# Side-chain edits at a nanobody interface with 2-C-methyl-D-erythritol 2,4-cyclodiphosphate synthase

Target, the synthase from Shewanella oneidensis: MKIRIGHGFDVHKFGEPRPLILCGVEVPYETGLVAHSDGDVVLHAISDAILGAMALGDIGKHFPDTDAAYKGADSRVLLRHCYALAKAKGFELGNLDVTIIAQAPKMAPHIEDMRQVLAADLNADVADINVKATTTEKLGFTGRKEGIAVEAVVLLSRQ

Starting nanobody: QVQLVESGGGMVQPGGSLRLSCAASGFTSRNYLESWVRRAPGKGPEWVSSISTIFPGPLYADSVKGRFTISRDNAKNTLYLQMNSLKPEDTALYYCAKTDLDIPNPKPDWGQGTQVTVSS

The predicted pose of the binder on its target:
């Protein structure tokens, strides 16, 4: 058995007149995130973690923000692409742990739906997927409600 | 139902070239990943190359970079692997795979494989 870990970190600022989509879930809020894609910073961090585990670089290498083909792109398709690459290398998900760092909106009502989206896209038992949220106690750019930061850690394994 | 049929394998001397084909039929998807994966005798699967609708360029394993080129003909719905400067360690059963990225739980469809043997 071969085991790989990956870590992803992503930050997007608020300011787009679009829905706030986090981990494939529309979360009610007054503004969306600035992005070339649909702005799903959670799925971007997870995708980055998967690419890191596979030593395939980062999300920017795979989905350059200068490529008009990705404008408004569905981040779930991006996640499935990254995981399909891991599966082509013979790896499967072990577990996933995600931390959403934001002062607002409240994430708790949406966490179970987020876990279900990830379980579906990663062909995983929901028990292997954790999503959690925290504030920064009104400190820094997240505390000033300027944006959302996300950290993701993934374990992949191959027999 | 997606069906994938590989062809173009055979025996070749070291330094030679082959072009593998993978003809797809059945379903079409807008976003997909296509891959070549090989299995050498007594070894597990080894990823060789991938191309996708949402990635700007092909990806290659380090062991084949500069020697192999993945491409596709959209009109024929056919994936290719051009293999140049072949080495004995490239001897393997070569499979193509296609994964629909527009659906949750993307599982690859696989072909039957085509044998490549590189030997003097």
């Amino acid at each position: 058995m071969k085991i790989r870990i990956g870590h992803g970190f992503d930050v997007h600022k608020f300011g787009e007149p679009r829905p706030l989509i986090l981990c494939g879930v529309e979360v009610p809020y007054e503004t969306g995130l600035v992005a070339h894609s649909d702005g799903d910073v959670v799925l971007h961090a997870i995708s980055d973690a998967i690419l890191g585990a596979m030593a395939l670089g980062d999300i920017g290498k795979h989905f350059p923000d200068t490529d008009a083909a990705y404008k408004g792109a569905d981040s779930r398709v991006l996640l499935r692409h990254c995981y399909a690459l891991a599966k082509a290398k013979g790896f499967e998900l072990g577990n996933l742990d995600v931390t959403i760092i934001a002062q607002a909106p409240k994430m708790a009502p949406h966490i179970e739906d987020m876990r279900q989206v990830l379980a579906a896209d990663l062909n995983a038992d929901v028990a292997d997927i954790n999503v959690k949220a925290t504030t920064t106690e009104k400190l820094g750019f997240t505390g000033r409600k300027e944006g959302i930061a996300v950290e993701a850690v993934v374990l992949l394994s191959r027999q | 139902q997606v069906q994938l049929v590989e062809s173009g394998g055979g025996m070749v001397q070291p330094g030679g070239s082959l072009r593998l084909s993978c003809a797809a039929s059945g379903f079409t998807s807008r976003n997909y990943l296509e891959s070549w994966v090989r299995r050498a005798p007594g070894k597990g699967p080894e990823w060789v190359s991938s191309i996708s609708t949402i990635f700007p360029g092909p990806l290659y394993a380090d062991s084949v970079k500069g020697r192999f080129t993945i491409s596709r003909d959209n009109a024929k719905n056919t994936l290719y692997l051009q293999m140049n400067s072949l080495k004995p360690e490239d001897t393997a059963l070569y499979y193509c795979a296609k994964t629909d990225l527009d659906i949750p739980n993307p599982k690859p469809d696989w072909g039957q494989g085509t044998q490549v043997t590189v030997s003097s």

The site centred on the target helix spanning Arg76 to Lys89, flanked by the Lys61 to Tyr70 region and by Ala120, Asp121 and Asn123. All structures and outcomes described here were predicted by computation, and none was checked in the laboratory. Numbering is sequential along each chain rather than by an antibody scheme. Each mutant was made by editing the binder of the best design so far and was compared with that design.

## CDR3 and its neighbours along the central helix

The first mutant combined Ile54Met, Leu101Arg, Asp102Tyr and Pro104Trp. Ile54 had rested against target Phe63, Val77 and His81, Leu101 and Asp102 had made backbone hydrogen bonds to target Arg80, and Pro104 had touched target Ala120. It was predicted to bind far worse and could not be placed reliably. An arginine beside target Arg80 may have been repelled, but no edit was isolated.

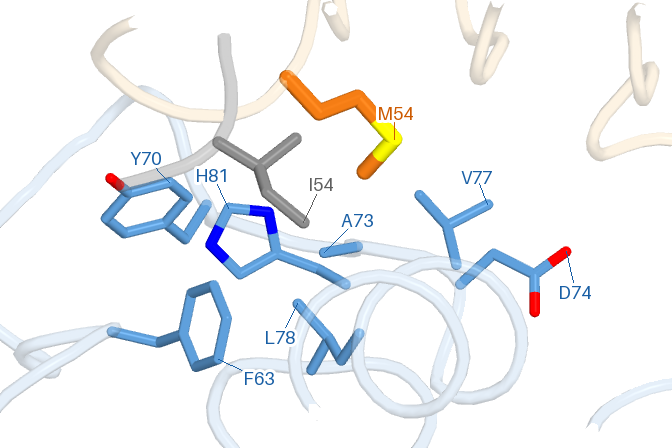
Ile54Met near target Phe63, Tyr70, Val77 and His81, with the old side chain gray, the new one orange and target residues blue. Dashes in these pictures mark polar contacts in a single prediction; the discussion ignores those that don't recur across predictions.

Ile103Tyr replaced a residue that held target Arg80 through a backbone hydrogen bond. Predicted binding was essentially unchanged. Tyrosine kept that bond, suggesting that the main chain mattered more here than the side chain.

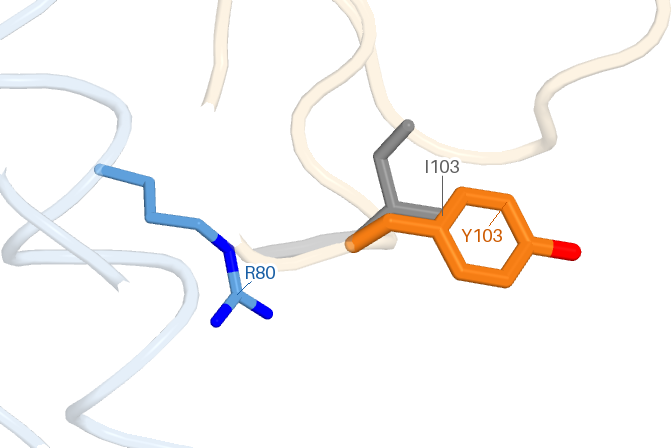
Ile103Tyr beside target Arg80.

Asn31Tyr, Ile103Lys and Pro106Ser came together. Asn31 had touched target Val77, while the other two had engaged target Arg80. There was no predicted gain or loss. Tyr31 additionally reached target Ala73 and Lys103 kept the backbone bond, but Ser106 gave up the packing against Arg80, so small effects may have cancelled.

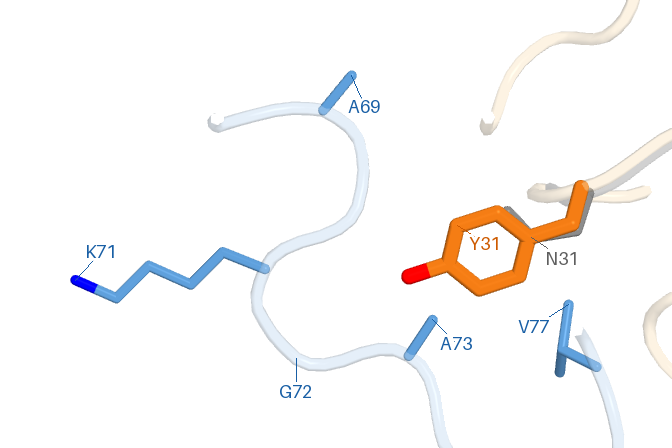
Asn31Tyr near target Ala73 and Val77.

Ser50Phe enlarged a CDR2 residue that had only grazed target Leu85. The mutant was predicted to bind worse. The ring lay against target Leu85 and Ala88, but the hydrogen bond from binder Ser52 to target His81 disappeared, as did the contact of binder Leu59 with target His62. The added bulk probably displaced its neighbours.

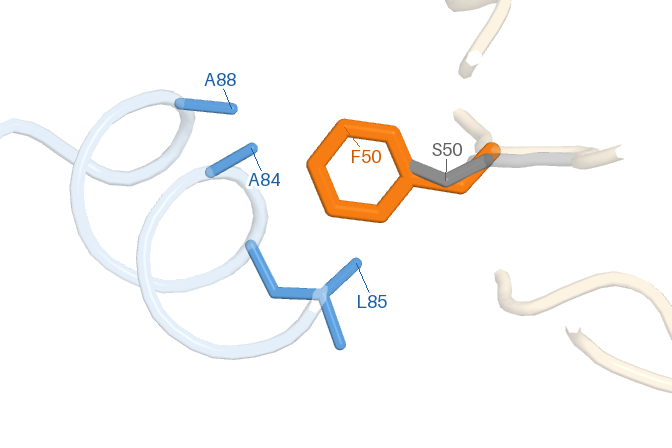
Ser50Phe facing target Ala84, Leu85 and Ala88.

The next mutant carried Leu33Ile, Leu101Phe and Lys107Thr. Leu33 had covered target Ala84 and Leu85, Leu101 had lain on target Arg80 and His81, and Lys107 had skimmed target Lys87 and Asn123. Binding was predicted to stay about the same. Ile33 added target His81, Phe101 added target Val77, and Thr107 hydrogen-bonded to Lys87. Binder Asn31 and Ile54 lost Val77, however, so contacts seem to have been merely traded.

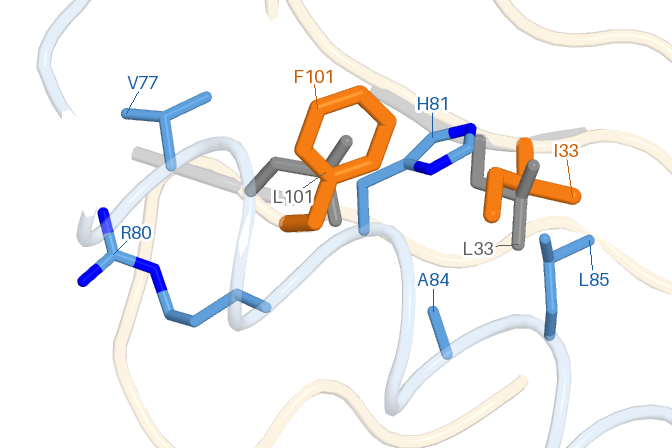
Leu101Phe and Leu33Ile along target Val77, Arg80, His81, Ala84 and Leu85.

## CDR2 near target His62 and CDR3 near target Arg80

Phe55Met removed a ring that had leaned on target Lys61 and His62, at a position with a backbone hydrogen bond to target Tyr70. The result was a predicted gain, and this mutant replaced the starting nanobody as the best design so far. Met55 exchanged those contacts for packing against target His81. A flexible, unbranched side chain may have fitted against the central helix more easily than the rigid ring.

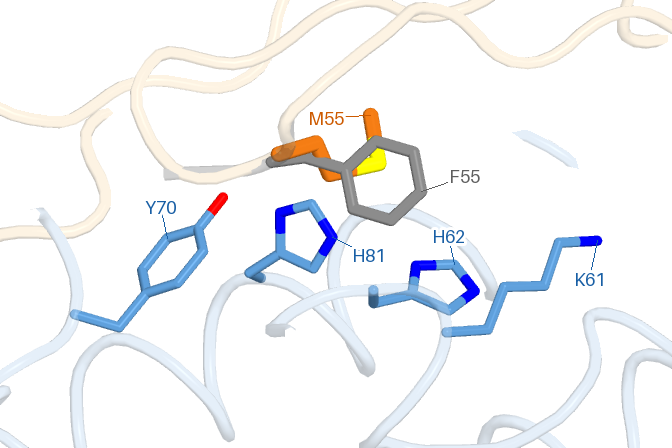
Phe55Met among target Lys61, His62, Tyr70 and His81.

Pro56Phe, Leu59Met, Asp102Met and Pro104Glu were added to the Met55 design. Pro56 had touched target Pro64, and Leu59 target His62 and Leu85, while the other two had sat loosely near target Arg80. This combination was predicted to bind worse. Phe56 gained a main-chain hydrogen bond with His62 and Glu104 a salt bridge with target Arg76, yet binder Ile54 lost its bond to target Tyr70 and its contact with target Val77. Those losses may have outweighed the additions.

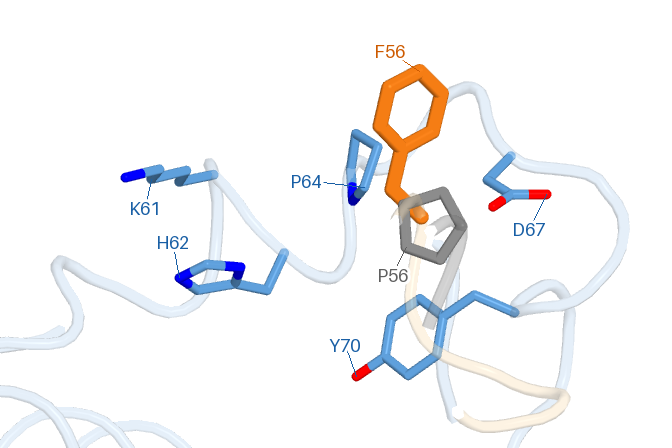
Pro56Phe near target His62 and Pro64.

Pro56Arg, Ile103Lys and Pro106Leu altered residues that had contacted, respectively, target Pro64, Arg80, and Arg80 with Asp121. Predicted binding held level, and the edits were set aside. Arg56 formed a main-chain bond with target His62, Lys103 kept its bond to Arg80, and Leu106 reached target Tyr83. Lost packing at binder Ile54, Thr99 and Leu101 possibly offset the new contacts.

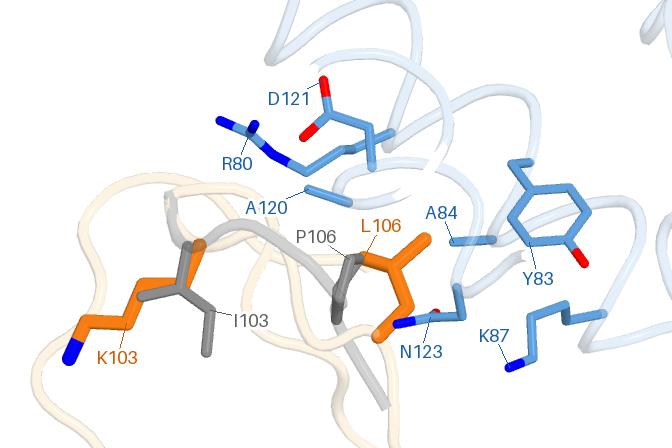
Pro106Leu and Ile103Lys near target Arg80, Tyr83 and Asp121.

Pro106Leu was then made alone, again replacing the proline against target Arg80 and Asp121. It made little difference to predicted binding. Leucine spread over target Arg80, Tyr83 and Ala84, with backbone bonds to target Lys87 and Asn123. Binder Asn105 lost its main-chain bond with target Ala120, so the loop apparently swapped one attachment for another.

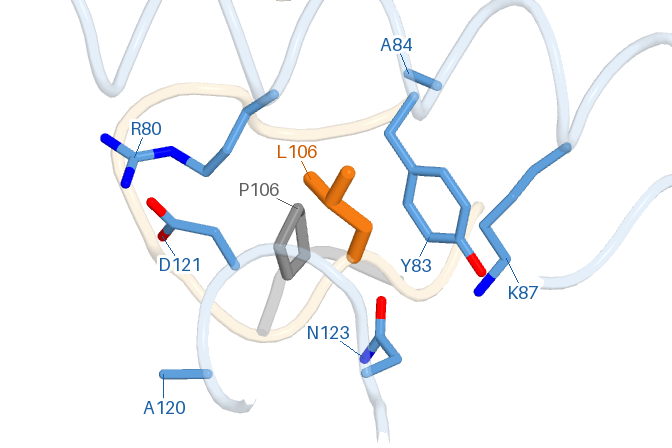
Pro106Leu with target Arg80, Tyr83, Ala84, Lys87 and Asn123.

Ser50Tyr, Leu101Trp and Lys107Ser followed. Leu101 had been seated on target Arg80 and His81, whereas Ser50 and Lys107 had only brushed target Leu85 and Asn123, respectively. The predicted loss was large, and no dependable binding mode emerged. Crowding at binder position 50 would agree with the Ser50Phe result, although the other edits could have contributed.

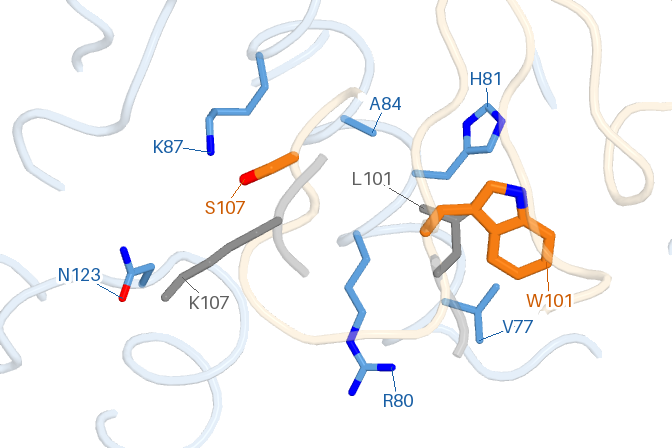
Leu101Trp and Lys107Ser near target Arg80, His81, Lys87 and Asn123.

Pro104Trp put a large ring where proline had made glancing contact with target Arg76, Arg80, Ala120 and Asp121. The mutant was predicted to bind about as well as the best design so far. Tryptophan also stayed at the margin, apparently finding no pocket to fill.

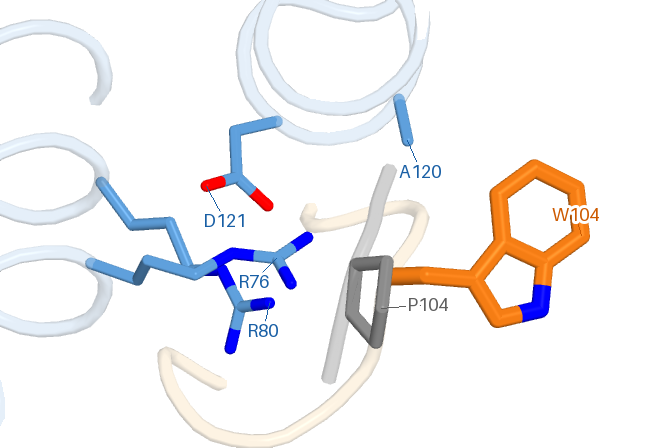
Pro104Trp near target Arg76, Arg80, Ala120 and Asp121.

Another mutant joined Ser52Leu, Ile54Glu, Met55Leu and Lys107Tyr. Ser52 had hydrogen-bonded to target His81, Met55 had rested on it, and Ile54 had nestled among target Phe63, Val77, Leu78 and His81. Lys107 had scarcely reached target Asn123. Binding was predicted to be far worse, with the complex too uncertain to assign contacts. Removing the serine hydroxyl and placing a charge in a largely nonpolar patch were both plausible causes.

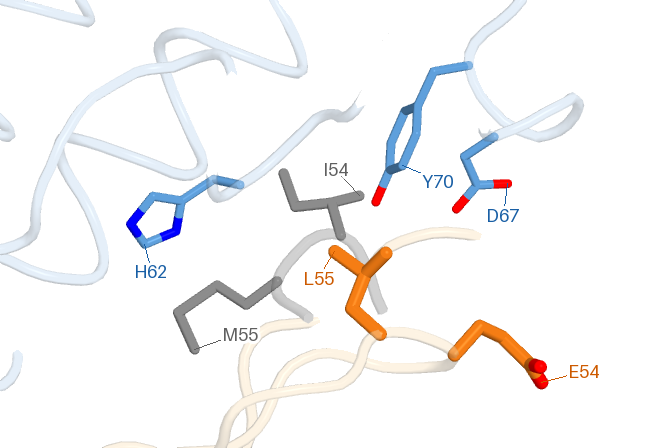
Ile54Glu and Met55Leu near target His62, Asp67 and Tyr70, with the old binder superimposed on the new pose.

Pro56Thr, Leu101Trp, Pro104Tyr and Lys107Ala were made together. Pro56 had met target Pro64, and Leu101 target Arg80 and His81, while the others had been peripheral. A predicted loss followed. Thr56 bonded to the main chain of target His62 and Tyr104 touched target Ala120. Trp101 shifted its packing from Arg80 to target Val77, which binder Asn31 and Ile54 no longer contacted, hinting that the indole crowded them out.

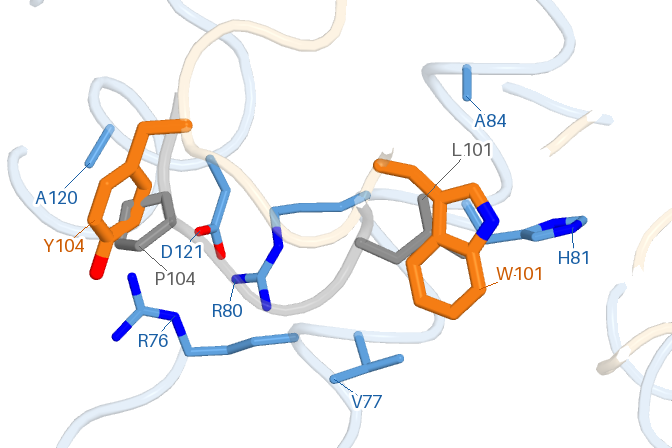
Leu101Trp and Pro104Tyr with target Val77, Arg80, His81 and Ala120.

Leu33Ser, Leu101Met, Asn105His and Pro106Arg changed a broad stretch of the interface. Leu33 had covered target Ala84 and Leu85, Leu101 and Pro106 had pressed on target Arg80, and Asn105 had bonded to the main chain of target Ala120. The mutant was predicted to bind much worse and had no trustworthy placement. Lost nonpolar cover and a positive charge near Arg80 may both have played a part.

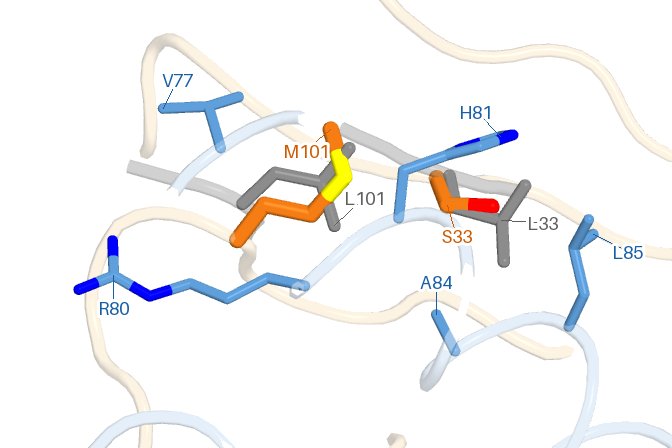
Leu101Met and Leu33Ser along target Arg80, His81, Ala84 and Leu85.

## The ends of CDR3 and the surrounding loops

Pro108Ile changed a residue with no persistent target contact. Predicted binding hardly moved, and the edit was not kept. Ile108 reached target Lys87, but binder Trp47 lost target Ala88 and binder Ile103 lost its bond to target Arg80, perhaps balancing the additions.

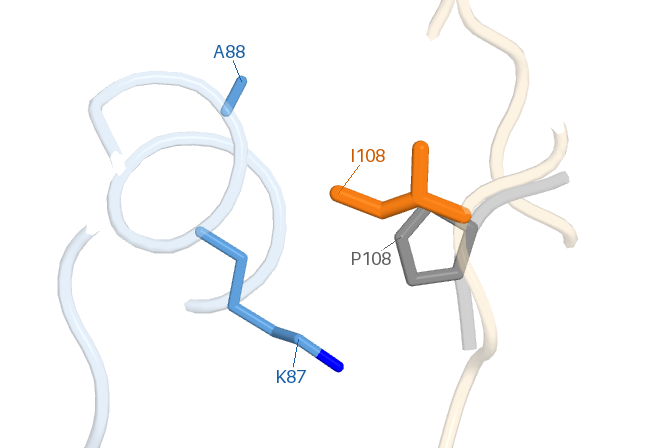
Pro108Ile beside target Lys87 and Ala88.

Pro56Arg, Thr99Val, Ile103Lys and Pro106Leu were next combined. Pro56 had touched target Pro64, Thr99 target Ala84, and the other two target Arg80. Predicted to bind better, this mutant became the best design so far. Arg56 bonded to the main chain of target His62, Lys103 kept the Arg80 bond, and Leu106 covered target Arg80, Tyr83 and Ala84.

The same set without Thr99Val had been neutral, so valine made the difference in this background. It only grazed Ala84, and its contacts did not explain the predicted gain. Replacing a hydroxyl with a methyl group may have suited the nonpolar surroundings or the shape of the loop.

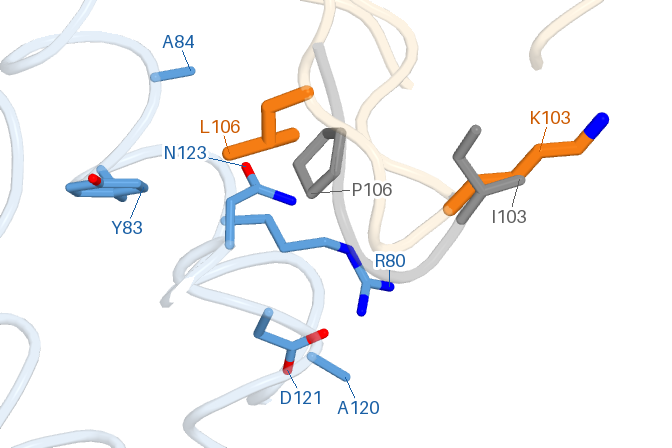
Pro106Leu and Ile103Lys near target Arg80, Tyr83 and Ala84.

Ser29Ala, Arg56Pro, Val99Ile and Leu106Ile were applied to that design. Ser29 had lacked a steady partner, Arg56 had engaged target His62 and Pro64, and Val99 and Leu106 had both bordered target Ala84. No clear change in binding was predicted. Pro56, which has no amide hydrogen, lost the His62 bond, while Ile99 settled against Ala84 and Ile106 added target Lys87. Similar aliphatic residues thus seemed acceptable at both CDR3 positions.

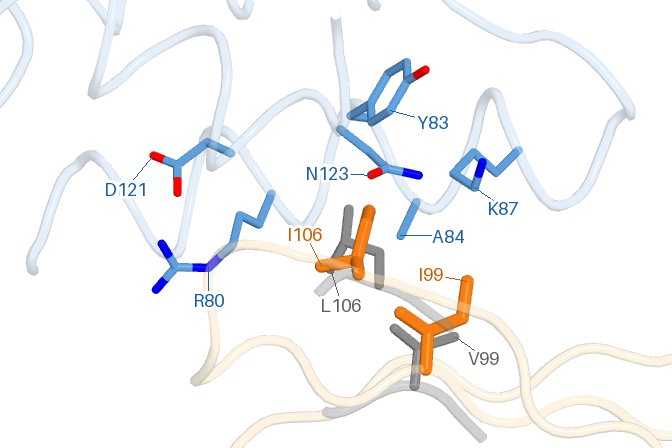
Leu106Ile and Val99Ile with target Arg80, Tyr83, Ala84 and Lys87.

Ser29Ala was also combined with Asn31Tyr, Asn105Gln and Lys107Glu. Asn31 had touched target Val77 and Asn105 had brushed target Asn123, while the others had made no lasting contact. Predicted binding was again similar. Tyr31 added target Ala73, but Gln105 and Glu107 only skimmed target Lys87. The glutamate formed no salt bridge, which may explain why reversing the charge brought no evident benefit.

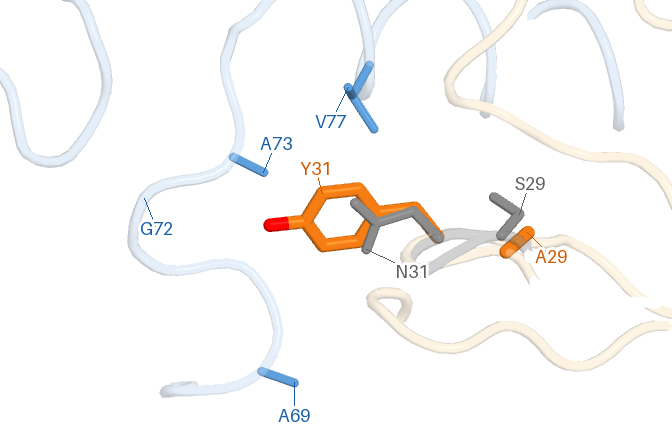
Asn31Tyr and Ser29Ala with target Ala69, Gly72, Ala73 and Val77.

Ser29Ala, Asp100Asn and Pro108Ile all replaced residues without a steady target contact. Together they gave a predicted gain and were kept. Only Ile108 touched the target, at Lys87, but binder Val99 now rested on target Ala84, and binder Asp102 and Asn105 made backbone bonds to target Arg80 and Ala120, respectively. CDR3 may therefore have been better seated. Pro108Ile alone and the earlier mutants containing Ser29Ala had been neutral, which pointed to Asp100Asn or the combination without isolating either.

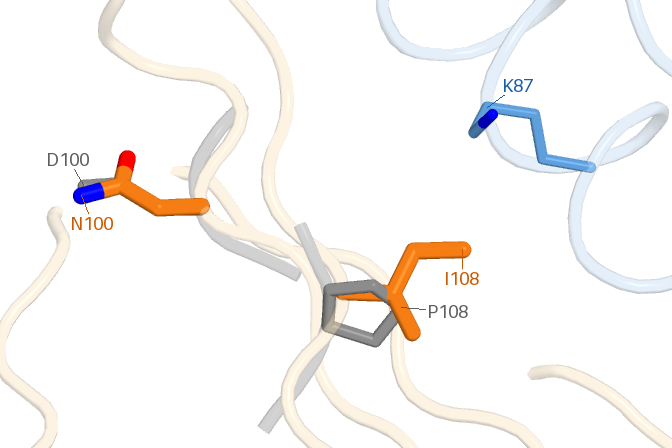
Pro108Ile and Asp100Asn with target Lys87.

## The interface as a whole

The best design overall carried Ser29Ala, Phe55Met, Pro56Arg, Thr99Val, Asp100Asn, Ile103Lys, Pro106Leu and Pro108Ile. It was predicted to bind far better than the starting nanobody, and its interface was modelled with confidence.

Final nanobody: QVQLVESGGGMVQPGGSLRLSCAASGFTARNYLESWVRRAPGKGPEWVSSISTIMRGPLYADSVKGRFTISRDNAKNTLYLQMNSLKPEDTALYYCAKVNLDKPNLKIDWGQGTQVTVSS

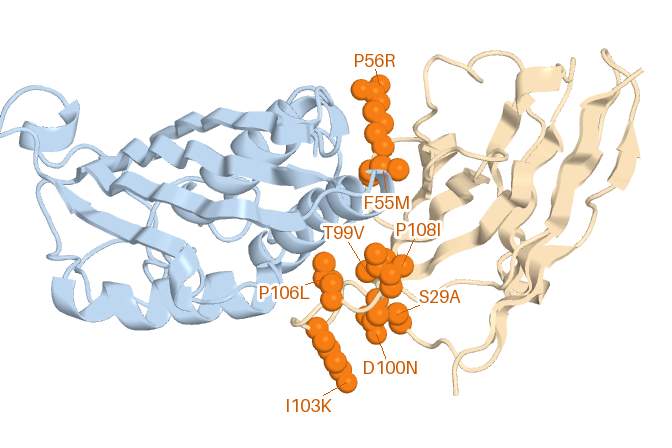
The whole final complex, with the target pale blue, the binder pale orange and side chains that differ from the start as orange spheres.

The predictions favored moderately sized nonpolar side chains along the target's central helix. Binder Ile54, Met55 and Leu101 surrounded target His81, to which the small, polar Ser52 supplied a hydrogen bond. Binder Leu33, Leu59 and Val99 covered the patch at target Ala84 and Leu85, and framework Trp47 lay on target Ala88 and Lys89. The clearest individual preferences were methionine over phenylalanine at binder position 55 and, in the background tested, valine over threonine at 99.

Around this core, the predictions favored backbone hydrogen bonds from binder residues 101 to 103 to target Arg80, from 105 to target Ala120 and from 56 to target His62. Aliphatic residues fitted at binder positions 106 and 108, although neither edit helped alone, and positions 103 and 104 tolerated quite different side chains.

The predictions argued against an aromatic ring at binder position 50. Less certainly, because these edits came in groups, they also disfavored tryptophan or arginine at 101, a charge at 54, and loss of the Ser52 hydroxyl or the Leu33 side chain. New contacts often came at the cost of existing ones, so an edit was best judged by its effect on the whole interface.